# Editing a nanobody against a Sphingomonas UPF0235 protein

The target is the UPF0235 protein SCH01S_09_00140 from Sphingomonas.

Target sequence: MTTLWSHTPDGLLLTVCVTPKASRTAITGTTPLPDGRTALTVRLAAPPVDGAPNTELTTFLAKALGVPKSAITLASGQTARVKTLRIEGPAEAVAGRLCGALER

Starting nanobody, numbered sequentially along the chain: QVQLQESGGGLVQAGGSLRLSCAASGSISSIRVGGWYRQAPGKQREFVAISAGRYSSYAGSVKGRFTISRDNAKNTVYLQMNSLEPEDTAVYYCNVYYNDRSYWGQGTQVTVSA

Structure prediction before any mutation:
């Protein structure tokens, strides 16, 4: 049983594992974490300066998941490779868009 | 348009099992995202389970007891409910997300007696 996100009253919590210095920003798949969570793997093209990767991550995922950028906030991991995002929105719509992105 | 019809609800004693079914019909080729929600009298509708592609998620209160599954040949979403408790008593609603729209069933009653 694979747990990629967790449900909250206002939406989802999604764990992501970012890889900087990529040629293109993309969702690349998923990876298990030592604590039993599953993280979405995302490559980021943005240079690693002054929050640019975090801004690129939230902008990219908002488009991919079909939510406004304001619906995505960084709950933890501002300077870490593994980050937790809070995504506001209807859980079925967000989960469906996420699943669609992973299957492409 | 897509229509959803729940079935499989009913009265069961605590510790028992039920399997809910949600058949999708109309303009839908397959179910990639399906879920279940429930609403007890006087309470807000709450999340139970969702299946999206190969991934699933459950509310903490049902994890380990409930299993969501899909049968794409029948365009049907299932909820297997084991070890039922009186607190599981509610109207259960099926949800399907298809072509950027959410569709909902009319609900099926599940009543768990002590």
């Amino acid at each position: 049983m694979t747990t990629l996100w967790s449900h909250t009253p206002d939406g989802l919590l999604l764990t992501v594992c970012v890889t900087p210095k990529a040629s293109r920003t993309a969702i690349t798949g998923t990876t298990p974490l030592p604590d039993g969570r599953t993280a979405l793997t995302v490559r980021l093209a943005a240079p690693p300066v002054d929050g640019a990767p975090n801004t690129e991550l939230t902008t990219f995922l908002a488009k991919a998941l079909g939510v406004p950028k304001s619906a995505i906030t960084l709950a933890s991991g501002q300077t870490a490779r593994v980050k937790t995002l809070r995504i506001e929105g209807p859980a079925e719509a967000v989960a469906g868009r996420l699943c669609g992105a992973l299957e492409r | 348009q897509v229509q959803l019809q729940e079935s499989g609800g009913g009265l069961v004693q605590a510790g028992g099992s039920l399997r809910l079914s949600c058949a999708a019909s109309g303009s839908i080729s397959s179910i990639r995202v399906g879920g279940w929600y429930r609403q007890a009298p006087g309470k807000q509708r709450e999340f139970v389970a969702i299946s999206a592609g190969r991934y699933s998620s459950y509310a903490g209160s049902v994890k380990g007891r409930f299993t969501i599954s899909r049968d794409n040949a029948k365009n049907t979403v299932y909820l297997q409910m084991n070890s039922l408790e009186p607190e599981d008593t509610a109207v259960y609603y099926c949800n399907v997300y298809y072509n950027d729209r959410s569709y909902w069933g009319q609900g099926t009653q599940v009543t768990v007696s002590a």

All structures and binding changes here are computed predictions, with no measurement to confirm them.

## CDR3 and CDR2 around the target's Glu92

Problem: What does S102I, in the nanobody's CDR3 loop, do?

Solution: It is predicted to strengthen binding, and this mutant becomes the parent for further edits. Ser102 hydrogen-bonds to target Glu92, whereas isoleucine only grazes Glu92 and Pro90. The gain may be indirect, since the binder's framework Tyr37 now hydrogen-bonds to target His7 and Glu92.

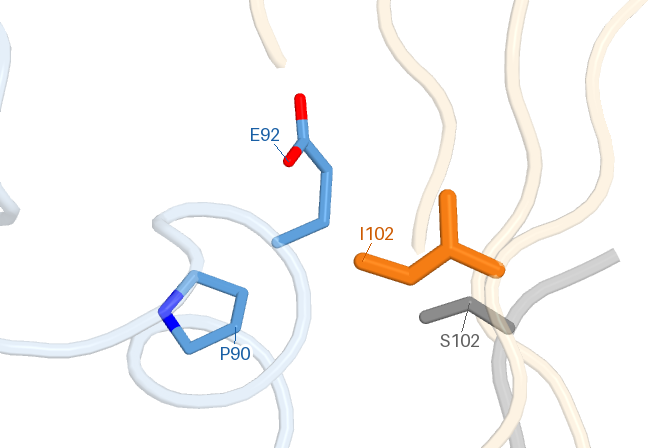
S102I beside target Pro90 and Glu92, with the old side chain gray, the new one orange and target residues blue. The close-ups each come from a single predicted structure, whose polar contacts are dashed; only those that persist from model to model count as bonds in the text.

Problem: How does N95P fare, also in CDR3?

Solution: Predicted affinity falls, so the parent stays. Proline still rests against target Glu92 but cannot donate asparagine's hydrogen bond to it, a likely cost. Binder Tyr58 also loses contact with target Met1.

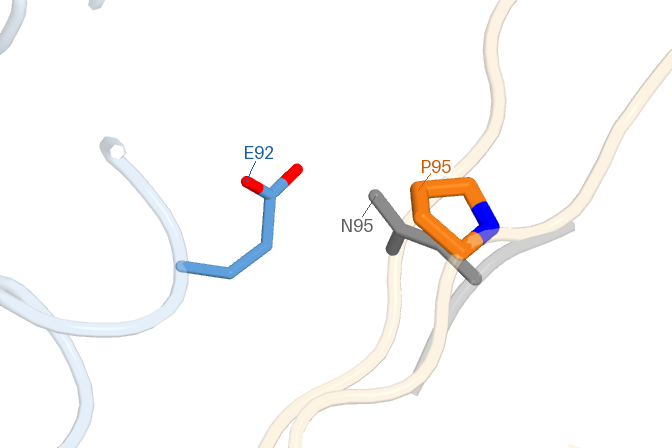
N95P beside target Glu92.

Problem: What happens when I50V shortens a CDR2 side chain?

Solution: The edit is predicted to weaken binding and is dropped. Ile50 touches both Trp5 and Glu92 on the target. Valine, one carbon smaller, reaches only Trp5, suggesting that bridging the two matters.

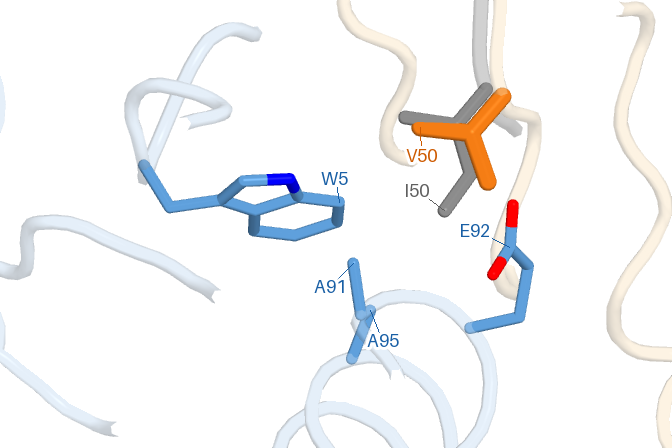
I50V among target Trp5, Ala91, Glu92 and Ala95.

## Along the target's strand and helix

Problem: What comes of S56T+S57K in CDR2?

Solution: Predicted affinity falls sharply, and neither edit is kept. In the parent, Ser56 makes a backbone-to-backbone hydrogen bond with target Thr2, and Ser57 bonds to the backbone of target Trp5. The mutant cannot be placed reliably, and this pair alone cannot show which edit is responsible.

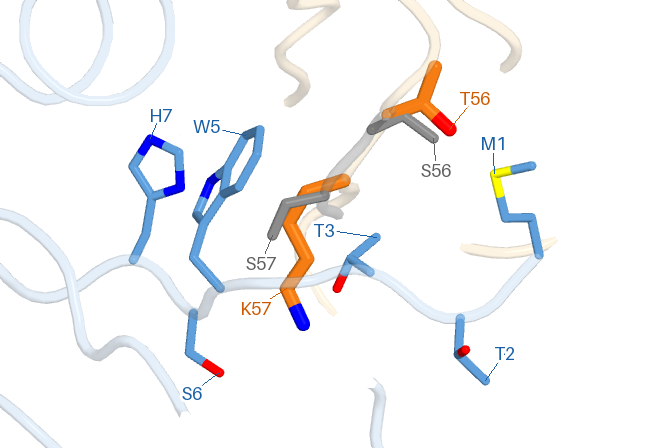
S56T+S57K near target Thr2, Trp5, Ser6 and His7.

Problem: How does a positive charge in CDR3, N95R, affect binding?

Solution: It is predicted to weaken binding, so Asn95 stays. Arginine replaces the hydrogen bond to target Glu92 with a salt bridge, but binder Tyr37 loses its bond to target His7. Taken with the proline result, this suggests that a compact hydrogen-bond donor fits best.

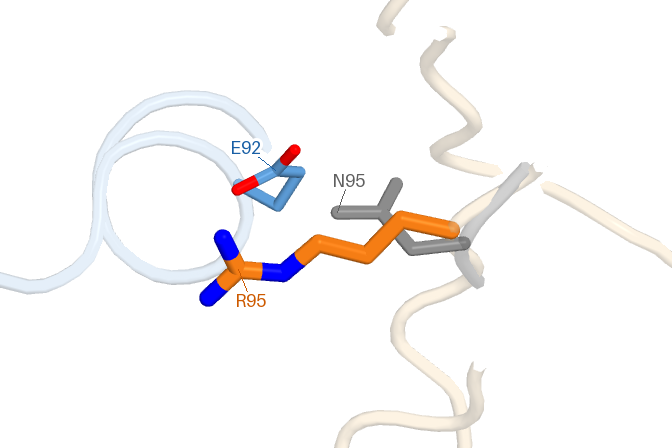
N95R beside target Glu92.

Problem: What does S57R do in CDR2?

Solution: Predicted affinity falls steeply, and the parent stands. Arginine keeps serine's contact and backbone hydrogen bond with target Trp5, but binder Tyr37 and Tyr58 lose their links to target His7 and Met1, respectively. A long, positive side chain may sit poorly here, which would also fit the lysine mutant.

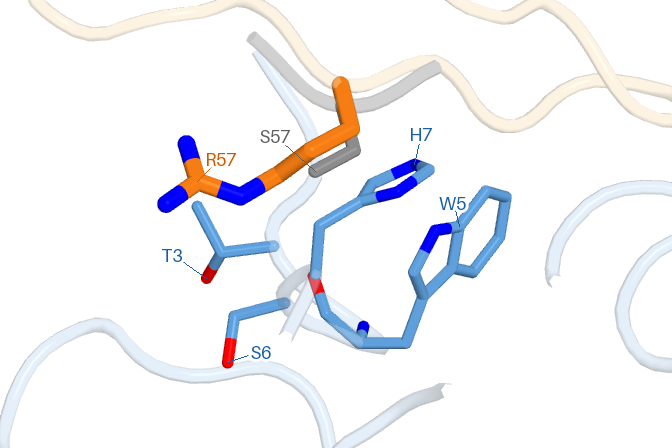
S57R with target Thr3, Trp5, Ser6 and His7.

Problem: What follows when Y97V removes a ring from CDR3?

Solution: Predicted affinity is about unchanged, and Tyr97 stays. Tyrosine lies against target Glu92 and Ala93, while valine meets only Glu92. The Ala93 contact appears dispensable.

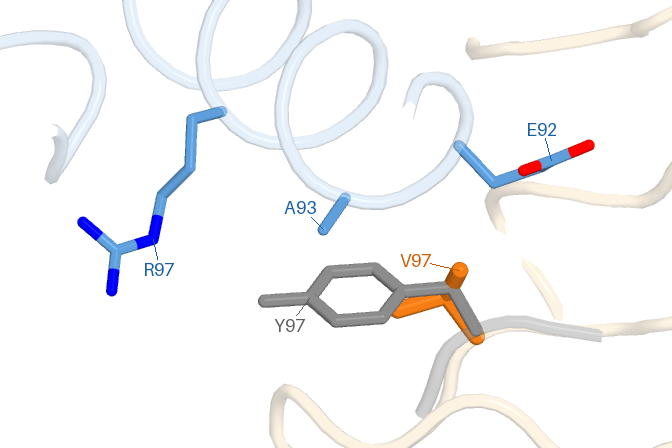
Y97V near target Glu92, Ala93 and Arg97.

Problem: How does a negative charge in CDR2, S57D, affect binding?

Solution: Predicted affinity rises, making this mutant the new parent. Where serine engages target Trp5, aspartate touches Ser6 and hydrogen-bonds to the backbone of His7, further along the same strand. A carboxylate is a good acceptor for backbone NH groups, which may explain the preference.

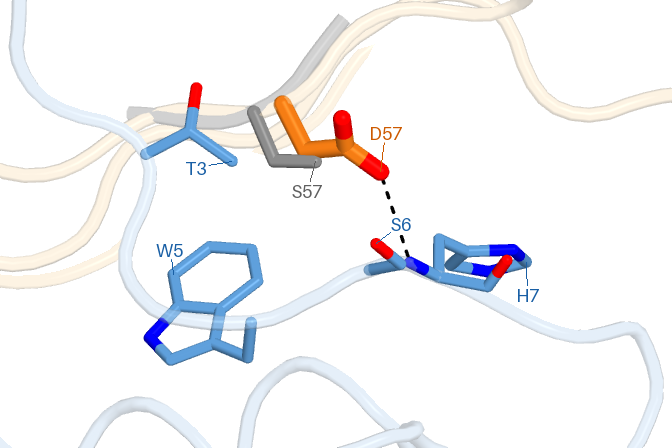
S57D with target Thr3, Trp5, Ser6 and His7.

Problem: What is the effect of A52Q, also in CDR2?

Solution: It is predicted to weaken binding greatly and is discarded. Ala52 nestles against target Trp5 and Ala95, whereas the mutant has no dependable bound arrangement. Glutamine is probably too large or too polar for that space.

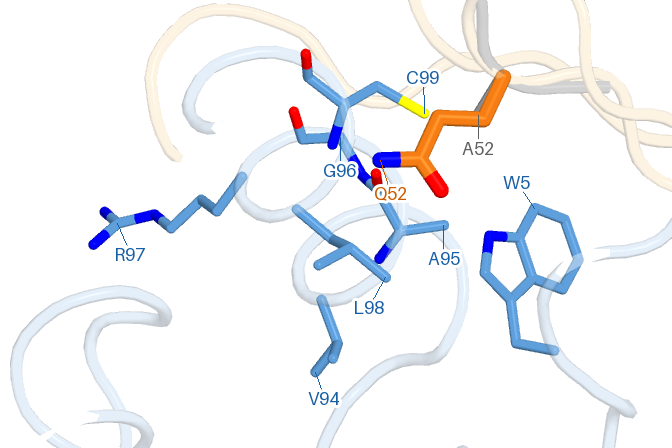
A52Q laid onto the parent's pose, near target Trp5, Ala95, Gly96 and Cys99.

## CDR2 and the target's N-terminus

Problem: What does trimming CDR2 with Y58A do?

Solution: Predicted affinity falls, so Tyr58 remains. Tyrosine only brushes target Met1, alanine makes no lasting contact, and binder Val33 gains a contact with target Ala95. These small shifts do not explain the result.

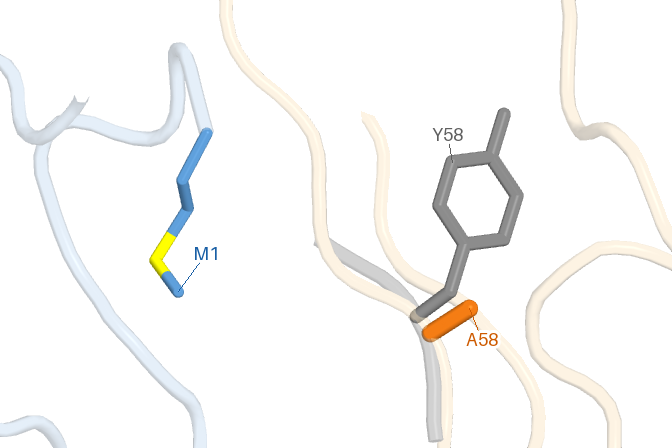
Y58A beside target Met1.

Problem: How does the conservative CDR2 pair Y55F+D57E fare?

Solution: Predicted binding holds level, and the parent is retained. Phenylalanine keeps tyrosine's contacts with target Thr2, Leu4 and Trp5, adding Cys99 and Leu102. Glutamate preserves aspartate's bond to the target's His7 backbone and adds one to Trp5. The extra contacts bring no net benefit, though the edits could offset each other.

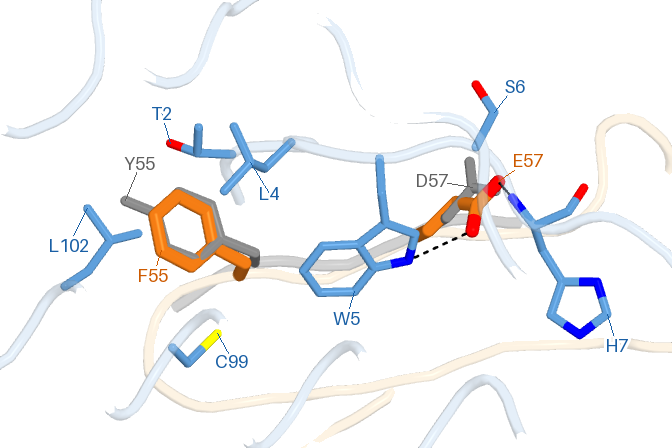
Y55F+D57E among target Leu4, Trp5, His7, Cys99 and Leu102.

Problem: What does S56T do on its own in CDR2?

Solution: It leaves predicted affinity much the same and is not adopted. Serine's backbone bond with target Thr2 gives way to faint contacts around the N-terminus, and binder Ala52 loses touch with target Trp5. This points to lysine as the trouble in S56T+S57K, although the parent has since changed.

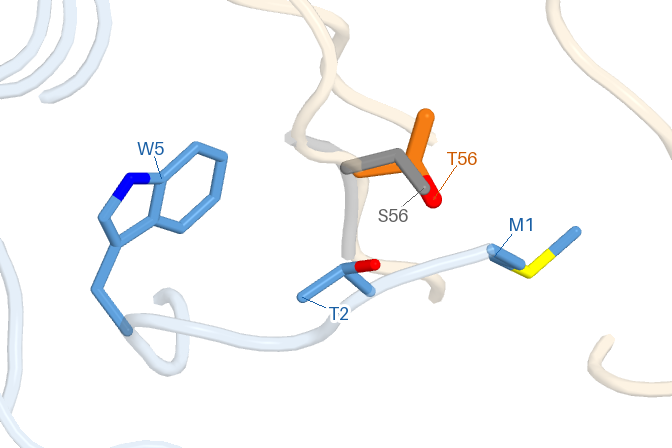
S56T near target Met1, Thr2 and Trp5.

Problem: What comes of I50L+Y55N, both in CDR2?

Solution: The pair is predicted to strengthen binding and joins the parent. Leucine covers target Trp5, Ala91 and Glu92, just as isoleucine does. Asparagine trades tyrosine's packing for contacts with target Thr3 and Trp5, plus hydrogen bonds to the Leu4 and Trp5 backbone. Binder Arg32 and Ile102 also settle against target Glu103 and Glu92, respectively. The new bonds plausibly help, but neither edit can be credited alone.

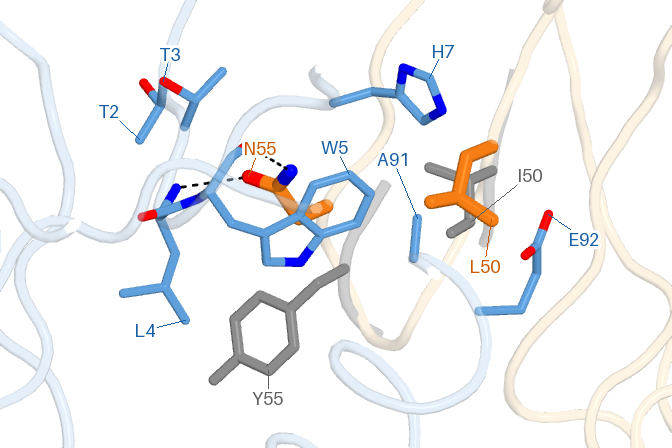
I50L+Y55N with target Thr3, Leu4, Trp5, Ala91 and Glu92.

## The loops facing the target's helix

Problem: What happens when R32S removes a charge from CDR1?

Solution: Predicted affinity hardly moves, and Arg32 stays. Arginine forms a salt bridge with target Glu103, while serine has no persistent partner. The bridge may add little because water competes for both charges.

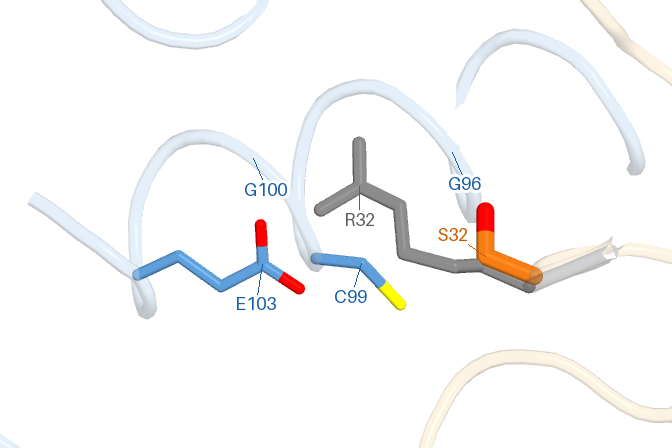
R32S near target Gly96, Cys99, Gly100 and Glu103.

Problem: How does CDR3 respond to Y97F?

Solution: No real change in binding is predicted, so the parent carries on. Phenylalanine retains tyrosine's contacts with target Glu92, Ala93 and Gly96 and adds Arg97. As with valine, losing the hydroxyl seems to cost little.

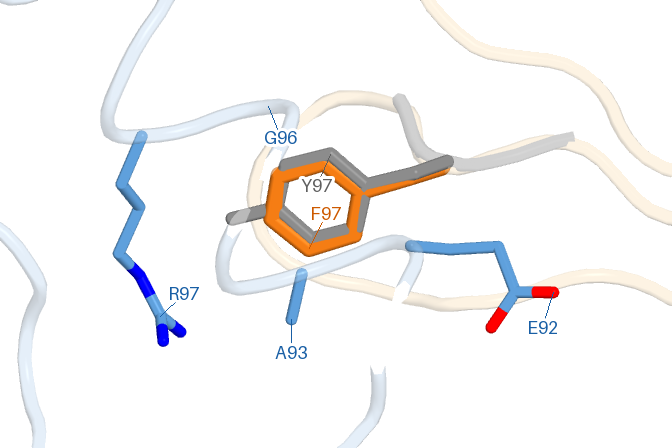
Y97F against target Glu92, Ala93, Gly96 and Arg97.

Problem: What does D57L+Y97R do across CDR2 and CDR3?

Solution: Predicted affinity falls a long way, and both edits are dropped. The parent's Asp57 bonds to the target's His7 backbone and its Tyr97 lies on the helix, but the mutant's placement is uncertain. Leucine's side chain cannot make that bond, and the new arginine might be repelled by target Arg97. Either or both could be responsible.

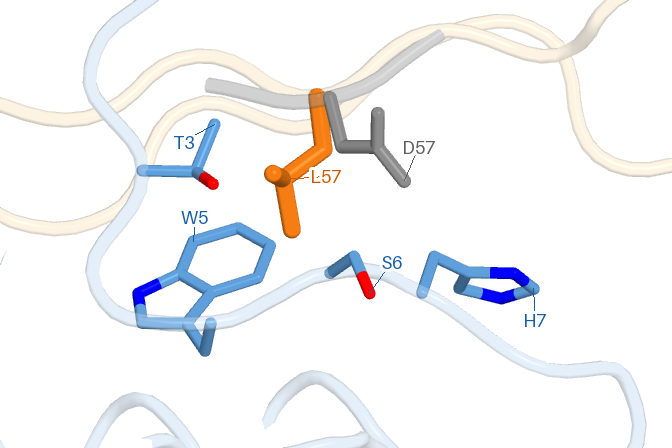
D57L laid onto the parent's pose, near target Thr3, Trp5, Ser6 and His7.

Problem: What is the effect of V33F in CDR1?

Solution: It is predicted to weaken binding severely, so Val33 is kept. Valine sits against target Glu92, while phenylalanine yields no trustworthy complex. The ring may be too bulky to fit against the helix.

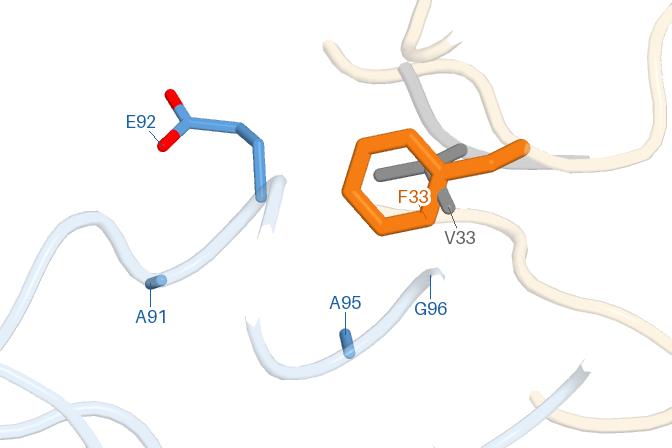
V33F beside target Ala91, Glu92, Ala95 and Gly96.

## The whole interface

The best design carries I50L+Y55N+S57D+S102I. Its predicted binding is far stronger than the starting nanobody's, and its interface is modelled with confidence.

Final sequence: QVQLQESGGGLVQAGGSLRLSCAASGSISSIRVGGWYRQAPGKQREFVALSAGRNSDYAGSVKGRFTISRDNAKNTVYLQMNSLEPEDTAVYYCNVYYNDRIYWGQGTQVTVSA

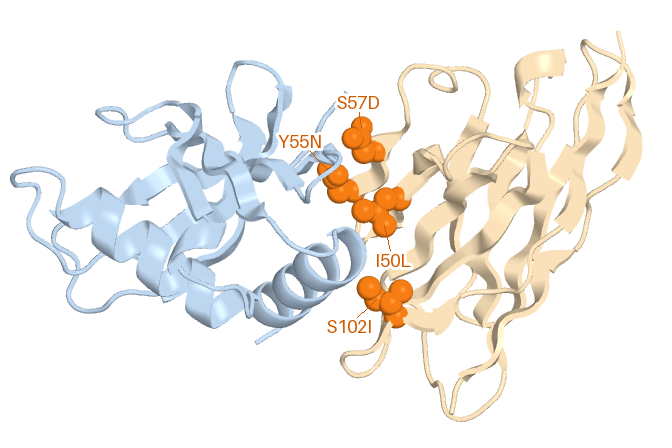
The final complex, with the target pale blue, the binder pale orange and side chains that differ from the start as orange spheres.

Along the target's Leu4 to His7 stretch, the predictions favor polar side chains that hydrogen-bond to the backbone. That means aspartate at binder position 57 and asparagine at 55, the latter tested only alongside Leu50. Binder position 50 suits a hydrophobic residue long enough to span target Trp5 and Glu92.

Around target Glu92, they favor hydrogen bonds from binder Tyr37 and Asn95, with Ile102 alongside. The binder's Val33 and Ala52 are best left small, and Tyr58 is worth keeping despite its slight contact. Positions 32 and 97 tolerate the single edits tried.

The predictions argue against positive charge at binder position 57, proline or arginine at 95, added bulk at 33 or 52, and trimming at 50 or 58.